Researcher: The target is an antibiotic biosynthesis monooxygenase from Actinomycetes: MVVFVNRLVLTGSAAELEQRYAKVADFMRAQDGIIRYRLLRSRKDPSVYFNVAEWTDQERFDRALKDPRFRSLLAPVLEVVTGEPYVTDVVLAGEAVQVG

The starting antibody Fv, numbered sequentially along each chain, is: VH: EVQLQESGPSLVKPSQTLSLTCSVTGDSVKDYLWSWIRKFPGNKLEYMGYITIYGSTRYHPSLKSRISITRDTSKNQYYLQLNSVTTEDTATYYCARANLYYWGQGTSVTVSS VL: DIVLTQSPATLSVTPGDSVSLSCRASQSIWFLLHWYQQKSHESPRLLIKYADALLSGIPSRFSGSGSGTDFTLSINSVETEDFGMYFCQQAYKTNHTFGGGTKLEIK

Predicted starting complex, target first:
Amino acid sequence: MVVFVNRLVLTGSAAELEQRYAKVADFMRAQDGIIRYRLLRSRKDPSVYFNVAEWTDQERFDRALKDPRFRSLLAPVLEVVTGEPYVTDVVLAGEAVQVG
Amino acid sequence: EVQLQESGPSLVKPSQTLSLTCSVTGDSVKDYLWSWIRKFPGNKLEYMGYITIYGSTRYHPSLKSRISITRDTSKNQYYLQLNSVTTEDTATYYCARANLYYWGQGTSVTVSS
Amino acid sequence: DIVLTQSPATLSVTPGDSVSLSCRASQSIWFLLHWYQQKSHESPRLLIKYADALLSGIPSRFSGSGSGTDFTLSINSVETEDFGMYFCQQAYKTNHTFGGGTKLEIK
């Protein structure tokens, strides 16, 4: 499992980012290997968002990135943000302890 | 049409503070991210930092102890302040709107005794 | 920092020649590379965004290609107004960096 983490800084409207990103997210949800995604907004600095997406493996993530539809949906997003993307491995994980 | 214009001193003495103004017309400073970039002798470009639509800032690590970017949305201006300058800060300074690639004409600053 | 290496540093040509300018990134930046032209005493002018998207008003003799780490700016049949400096810039990370430039000059 790989986790894509991208720290985004708004260069334009937050409403435009969220609307444009929703279209990228709809594409990603349909791809083979997506597990889950979240678009998060910093409470301390509302200019900052985080995209966190979990994928089954690097190959499926790379395949989604190379799809021409991804690039066409991403380009409008990039007009309103700049990012710092990282592909990461999970090194520690856990679930909440269930009580009763 | 968006236009950016730098203004400020062309000569600054070492150890002083360099202060530059970018005047913006055609857009509102409050609505976009705004940047400062400098070009050294020898054509090296350095992205100095930015101020966001919510007023937060980020600076190049080599400058973070000396640089301040601020804005005045009522005057539609944003500013660069670079403290404790040396001759290595001699450059042409540009203001720019990020992601739409509008640049000011640039202002040449020499740091010299 | 992502390092962009431009080559050649200088390219001497006769008007009418076709040329290619190279920009190589120290890591993958996907398609997130921009090309700028800067003539003497002018500010940089954006020519191409996202590796291959030509801006409105830029002559069609300019084109861009590449992805990942290797990018090319091509000028088909250089005209006299094309002489000047060309810079690439990565837009992959917020700490944007620029290549060292290629000077296009008359032979």

Modeller: All structures and binding outcomes here are computed predictions, with no experimental measurement behind them.

Researcher: The first candidate changes VL Trp30 to Ile and VL Tyr92 to Met. The tryptophan rests against target Phe4, Leu65 and Leu74, the tyrosine against Pro85. What happens?

Modeller: The modelled interface deteriorates sharply, with no reliable placement of the antibody. One or both rings may supply important surface. The starting design remains the template.

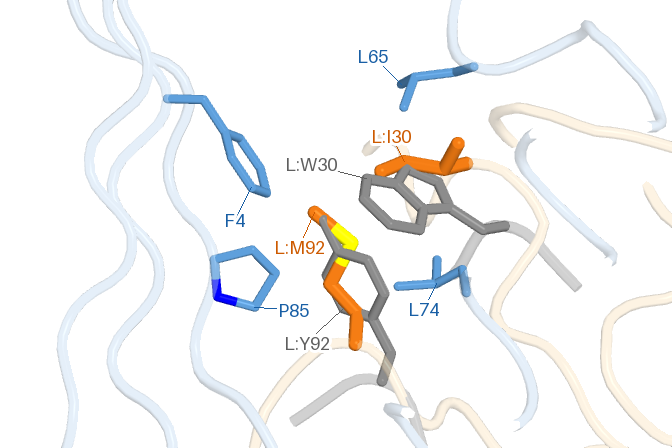
VL Trp30 to Ile and Tyr92 to Met, with old side chains gray, new ones orange, and target Phe4, Leu65, Leu74 and Pro85 blue. The close-ups each come from a single predicted structure, whose polar contacts are dashed; only those that persist from model to model count as bonds in the text.

Researcher: What about VH Ile53 to Leu and VL Lys93 to Arg? The isoleucine grazes target Leu10 and Gly12; the lysine lies against Glu84.

Modeller: This ranks better and becomes the template. The leucine settles against target Leu10, while the arginine keeps Glu84, reaches Tyr86 and hydrogen-bonds to Pro85's backbone. Either could help, though neighbouring hydrogen bonds also rearrange.

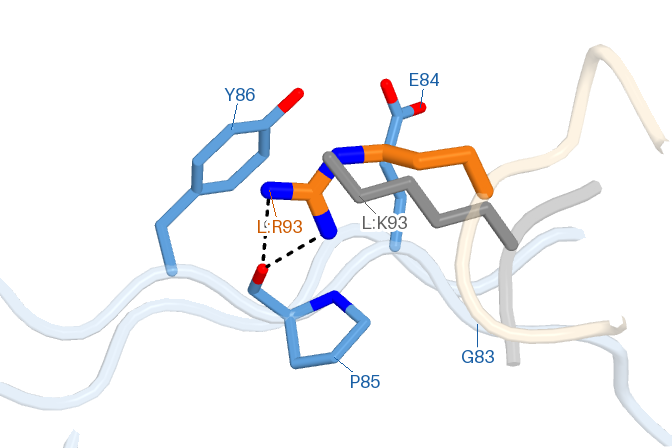
VL Lys93 to Arg, beside target Glu84, Pro85 and Tyr86.

Researcher: Next come VL Trp30 to Val, Phe31 to Asp and His96 to Leu. The first two cover target Phe4, Leu65, Arg71 and Leu74; the histidine brushes Thr82.

Modeller: It comes out far behind, without a dependable predicted complex. Shrinking the aromatics and putting charge near hydrophobic residues probably both cost something.

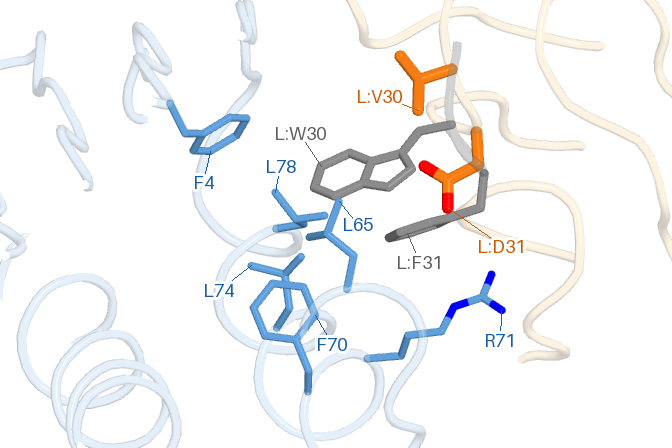
VL Trp30 to Val and Phe31 to Asp, near target Phe4, Leu65, Arg71 and Leu74.

Researcher: And VH Tyr101 to His with VL Tyr92 to Glu? The former hydrogen-bonds to target Glu79; the latter contacts Pro85.

Modeller: The modelled interaction gets much weaker. The histidine hardly reaches target Glu79, while the glutamate still meets Pro85. The lost bond may matter, as may added negative charge near target Glu84.

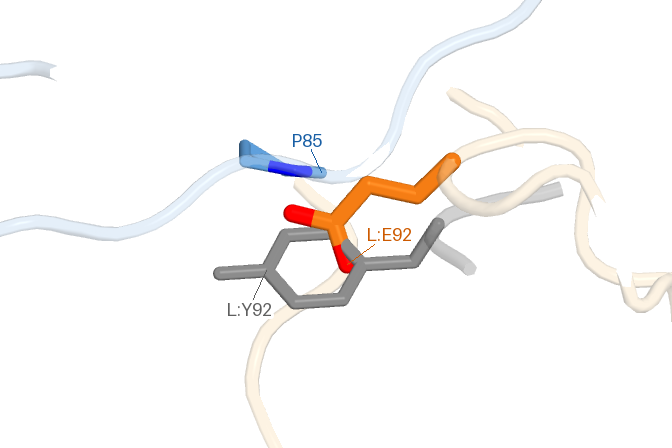
VL Tyr92 to Glu, beside target Pro85.

Researcher: Take VH Thr52 to Val, with VL Phe31 to Leu and Thr94 to Ser. The threonines hydrogen-bond to target Ser47 and Glu84 respectively; the phenylalanine touches Arg71 and Leu74.

Modeller: That ranks far worse, and the binding geometry is uncertain. Valine lacks a hydroxyl and leucine a flat ring, but no single cause is separable.

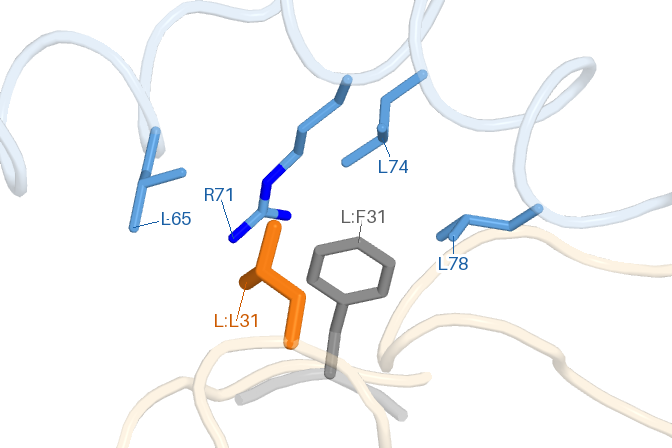
VL Phe31 to Leu, near target Arg71, Leu74 and Leu78.

Researcher: How about VH Leu33 to Asn and VL Leu32 to Arg? The first lies against target Thr11, their backbones hydrogen-bonded; the second skims Leu78.

Modeller: It falls well behind in the prediction, with no convincing arrangement. Polar side chains may suit these partly nonpolar surroundings poorly.

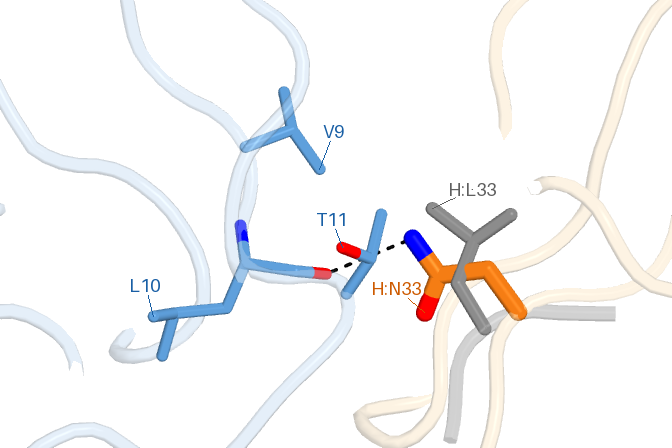
VH Leu33 to Asn, beside target Val9, Leu10 and Thr11.

Researcher: Now VL Leu32 to Ile and Tyr50 to Gly. The leucine skims target Leu78; the tyrosine presses against it and makes backbone-mediated hydrogen bonds with it and Arg71.

Modeller: The modelled interface deteriorates severely, leaving no trustworthy contacts. I suspect the glycine, which removes a whole ring and loosens the loop.

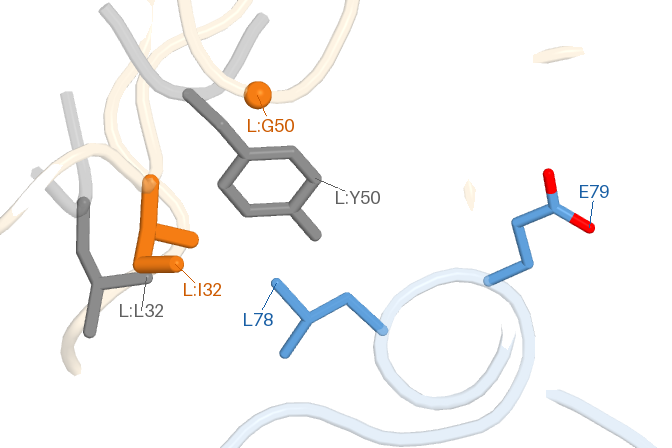
VL Leu32 to Ile and Tyr50 to Gly, near target Leu78 and Glu79.

Researcher: What of VH Tyr50 to Val, with VL Tyr92 to His and Thr94 to Asp? These contact target Val9, Pro85 and Glu84 respectively.

Modeller: It ranks much worse, with no reliable docking. Aspartate may repel target Glu84, and both tyrosine replacements offer less surface.

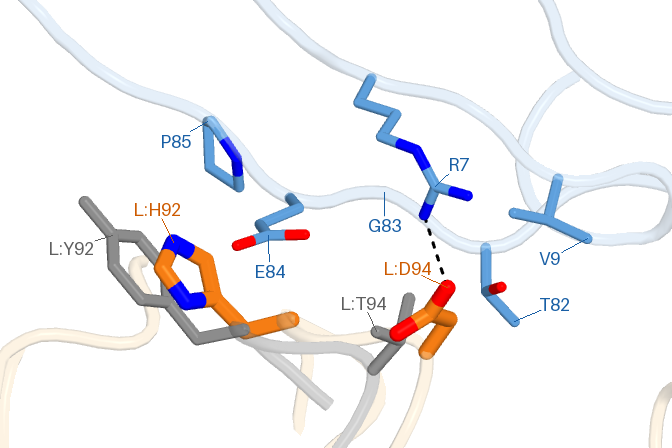
VL Tyr92 to His and Thr94 to Asp, near target Thr82, Glu84 and Pro85.

Researcher: Consider VH Arg58 to Gly, with VL Arg93 to Asn and His96 to Tyr. VH Arg58 salt-bridges target Glu84 but sits near Arg7. VL Arg93 contacts target Glu84 through Tyr86, and the histidine brushes Thr82.

Modeller: The modelled interaction gets stronger, making this the template. The tyrosine hydrogen-bonds to target Thr82, the asparagine retains Glu84, and the glycine makes no stable contact. VH Asn99 and VL Tyr50 gain hydrogen bonds to target Glu79. New bonds and relieved repulsion plausibly outweigh the lost salt bridge.

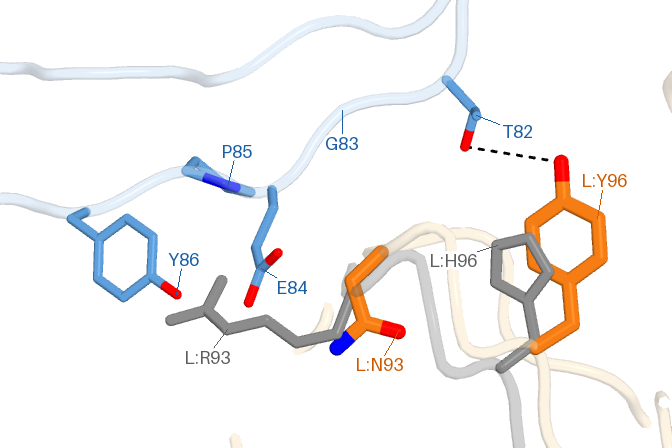
VL Arg93 to Asn and His96 to Tyr, along target Thr82 through Tyr86.

Researcher: And VH Tyr101 to Arg with VL Trp30 to Arg? The tyrosine bonds to target Glu79; the tryptophan covers Phe4, Leu65 and Pro85.

Modeller: This comes out far behind in the prediction. VH Arg101 finds no lasting partner, and VL Arg30 only grazes target Leu65. Charge seems a poor replacement for these rings.

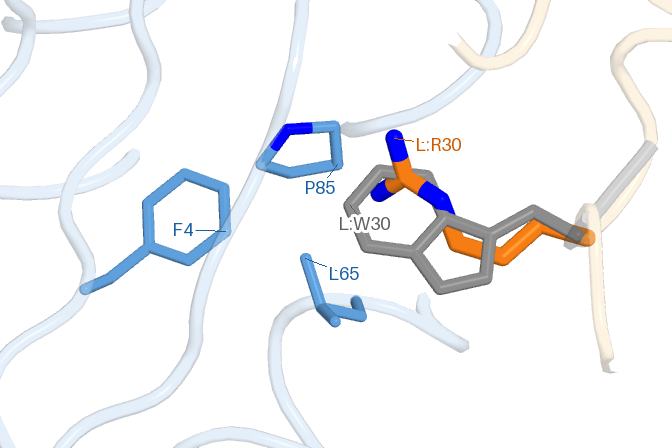
VL Trp30 to Arg, near target Phe4, Leu65 and Pro85.

Researcher: Next are VH Leu33 to Ile, VL Asp52 to Tyr and VL Asn93 to Ile. The leucine holds target Thr11, the aspartate salt-bridges Arg71, and the asparagine touches Glu84.

Modeller: It ranks far worse, and the complex is unresolved. Losing the salt bridge could contribute, as could branching beside VH Leu33's backbone hydrogen bond.

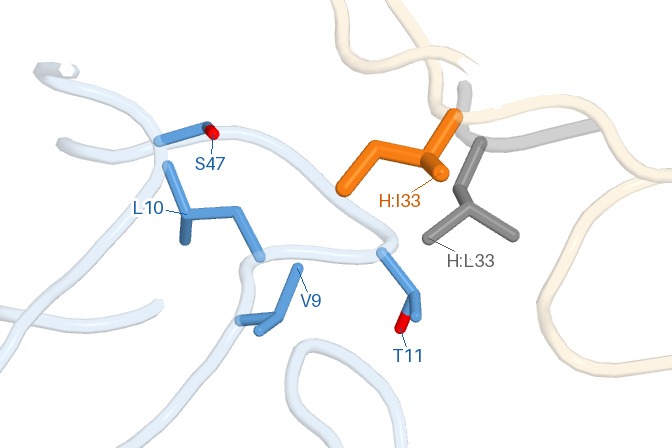
VH Leu33 to Ile, near target Val9, Leu10 and Thr11.

Researcher: What about VL Leu32 to Ile and Leu55 to Met? The first skims target Leu78; the second has no consistent contact.

Modeller: The modelled interface improves, and both enter the template. The isoleucine now fits against target Leu78, and VL Trp30 trades target Pro85 for Phe70 and Leu74. The methionine still lacks a steady contact, so tighter packing around the isoleucine is the likelier explanation. That also points to glycine in the earlier pairing.

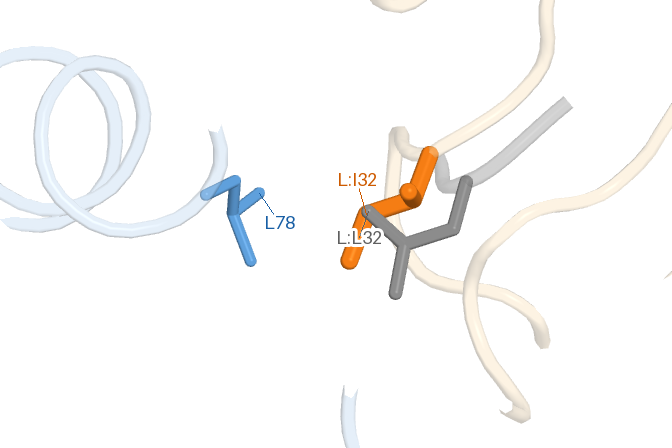
VL Leu32 to Ile, beside target Leu78.

Researcher: Then VH Thr52 to Tyr and VL Asn93 to Ser? The threonine hydrogen-bonds to target Ser47; the asparagine lightly touches Thr82 through Glu84.

Modeller: The modelled interaction weakens greatly. The serine stays peripheral, while the tyrosine meets target Val9 and Ser47 without that bond. Its bulk may displace neighbours: VH Leu33 and Tyr54 lose hydrogen bonds, and VH Tyr50 loses target Val9.

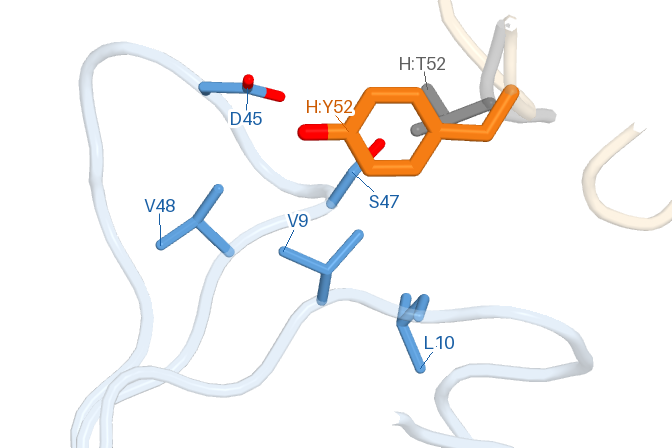
VH Thr52 to Tyr, near target Val9 and Ser47.

Researcher: How do VH Tyr50 to Leu, VH Ala98 to Leu and VL Asp52 to Gly fare? The originals respectively contact target Val9, graze Thr11 and salt-bridge Arg71.

Modeller: They rank much worse, with no credible placement. Lost ring packing, crowding or the missing salt bridge could each be responsible.

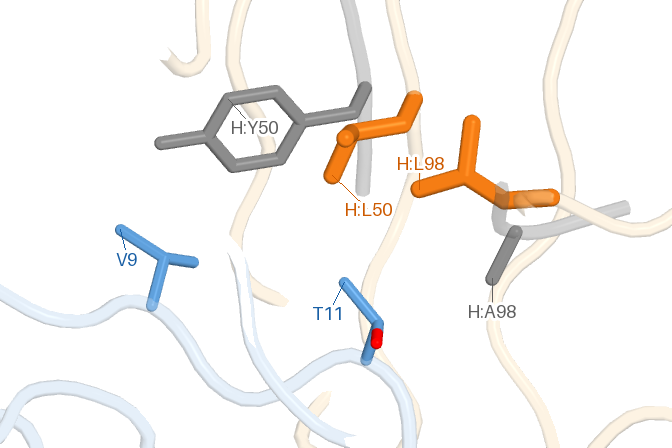
VH Tyr50 to Leu and Ala98 to Leu, near target Val9 and Thr11.

Researcher: And VH Tyr54 to Leu with VH Ala98 to His? The tyrosine hydrogen-bonds to target Arg41 and covers Pro46 and Ser47; the alanine grazes Thr11.

Modeller: This comes out behind in the prediction. The histidine rests on target Thr11, but the leucine keeps only Pro46. Hydrogen bonds lost here and at VH Asn99 and VL Thr94 probably outweigh the added packing.

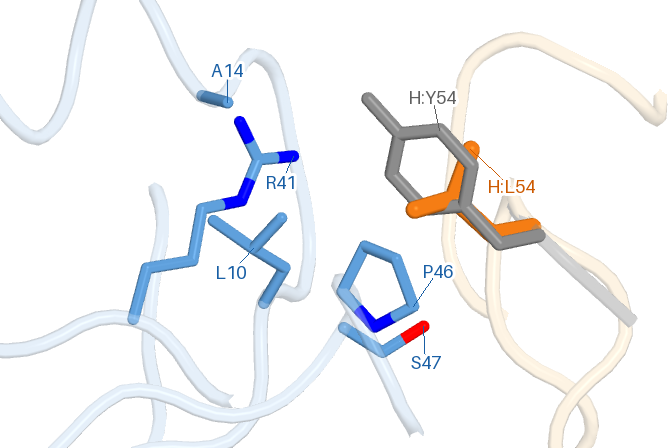
VH Tyr54 to Leu, near target Arg41, Pro46 and Ser47.

Researcher: Take VH Tyr54 to Phe, with VL Lys49 to His and Asn93 to Tyr. The tyrosine bonds to target Arg41, the lysine salt-bridges Glu79, and the asparagine brushes Thr82 through Glu84.

Modeller: The modelled interface deteriorates. The phenylalanine keeps target Pro46 and Ser47, and the new tyrosine meets Glu84 and Pro85. That apparently cannot repay losing both the Arg41 hydrogen bond and the Glu79 salt bridge.

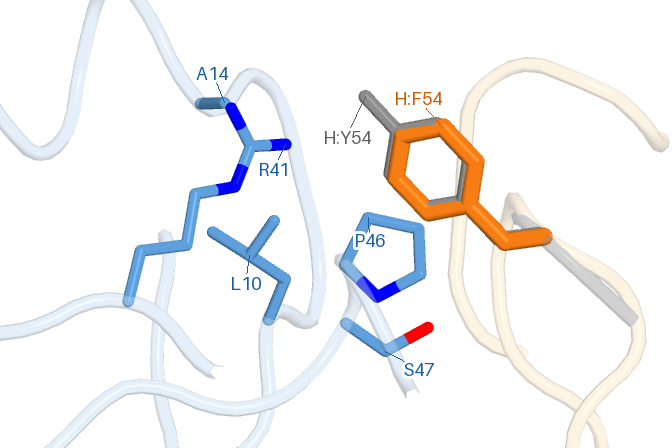
VH Tyr54 to Phe, near target Arg41, Pro46 and Ser47.

Researcher: Which design ranks best overall?

Modeller: The template carrying VH Leu53 and Gly58 with VL Ile32, Met55, Asn93 and Tyr96. It ranks far better than the start, with a confidently predicted interface: VH: EVQLQESGPSLVKPSQTLSLTCSVTGDSVKDYLWSWIRKFPGNKLEYMGYITLYGSTGYHPSLKSRISITRDTSKNQYYLQLNSVTTEDTATYYCARANLYYWGQGTSVTVSS VL: DIVLTQSPATLSVTPGDSVSLSCRASQSIWFILHWYQQKSHESPRLLIKYADALMSGIPSRFSGSGSGTDFTLSINSVETEDFGMYFCQQAYNTNYTFGGGTKLEIK

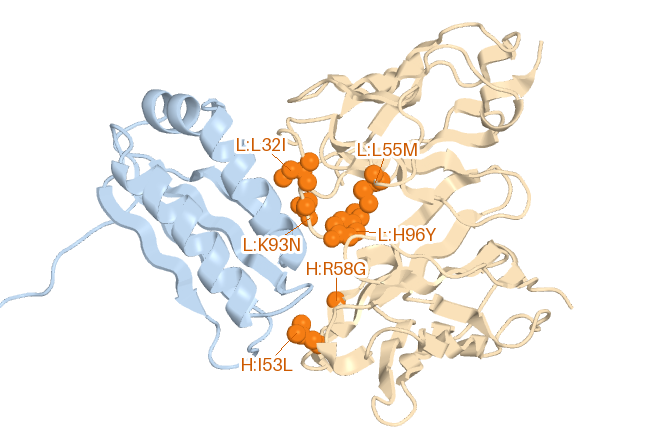
The final complex, with target pale blue, binder pale orange and substituted side chains as orange spheres.

Researcher: What does this target want from a binder?

Modeller: The predictions favor aromatic and hydrophobic side chains, VL Trp30, Phe31, Ile32 and Tyr50, over target Phe4 and the helical face from Leu65 to Leu78. They also favor matched polar partners: VL Asp52 for target Arg71, VL Lys49 and VH Tyr101 for target Glu79, and VL Thr94 and Tyr96 for target Thr82.

VH Leu33, Tyr50 and Leu53 supply packing along target Val9 to Thr11, as VL Tyr92 does at target Pro85. Hydroxyls on VH Thr52 and Tyr54 suit target Ser47 and Arg41.

Because substitutions come in groups, individual preferences remain inferences. Still, the predictions argue against shrinking or charging the contacting aromatics, adding bulk at VH position 52, or giving up the salt bridges to target Arg71 and Glu79.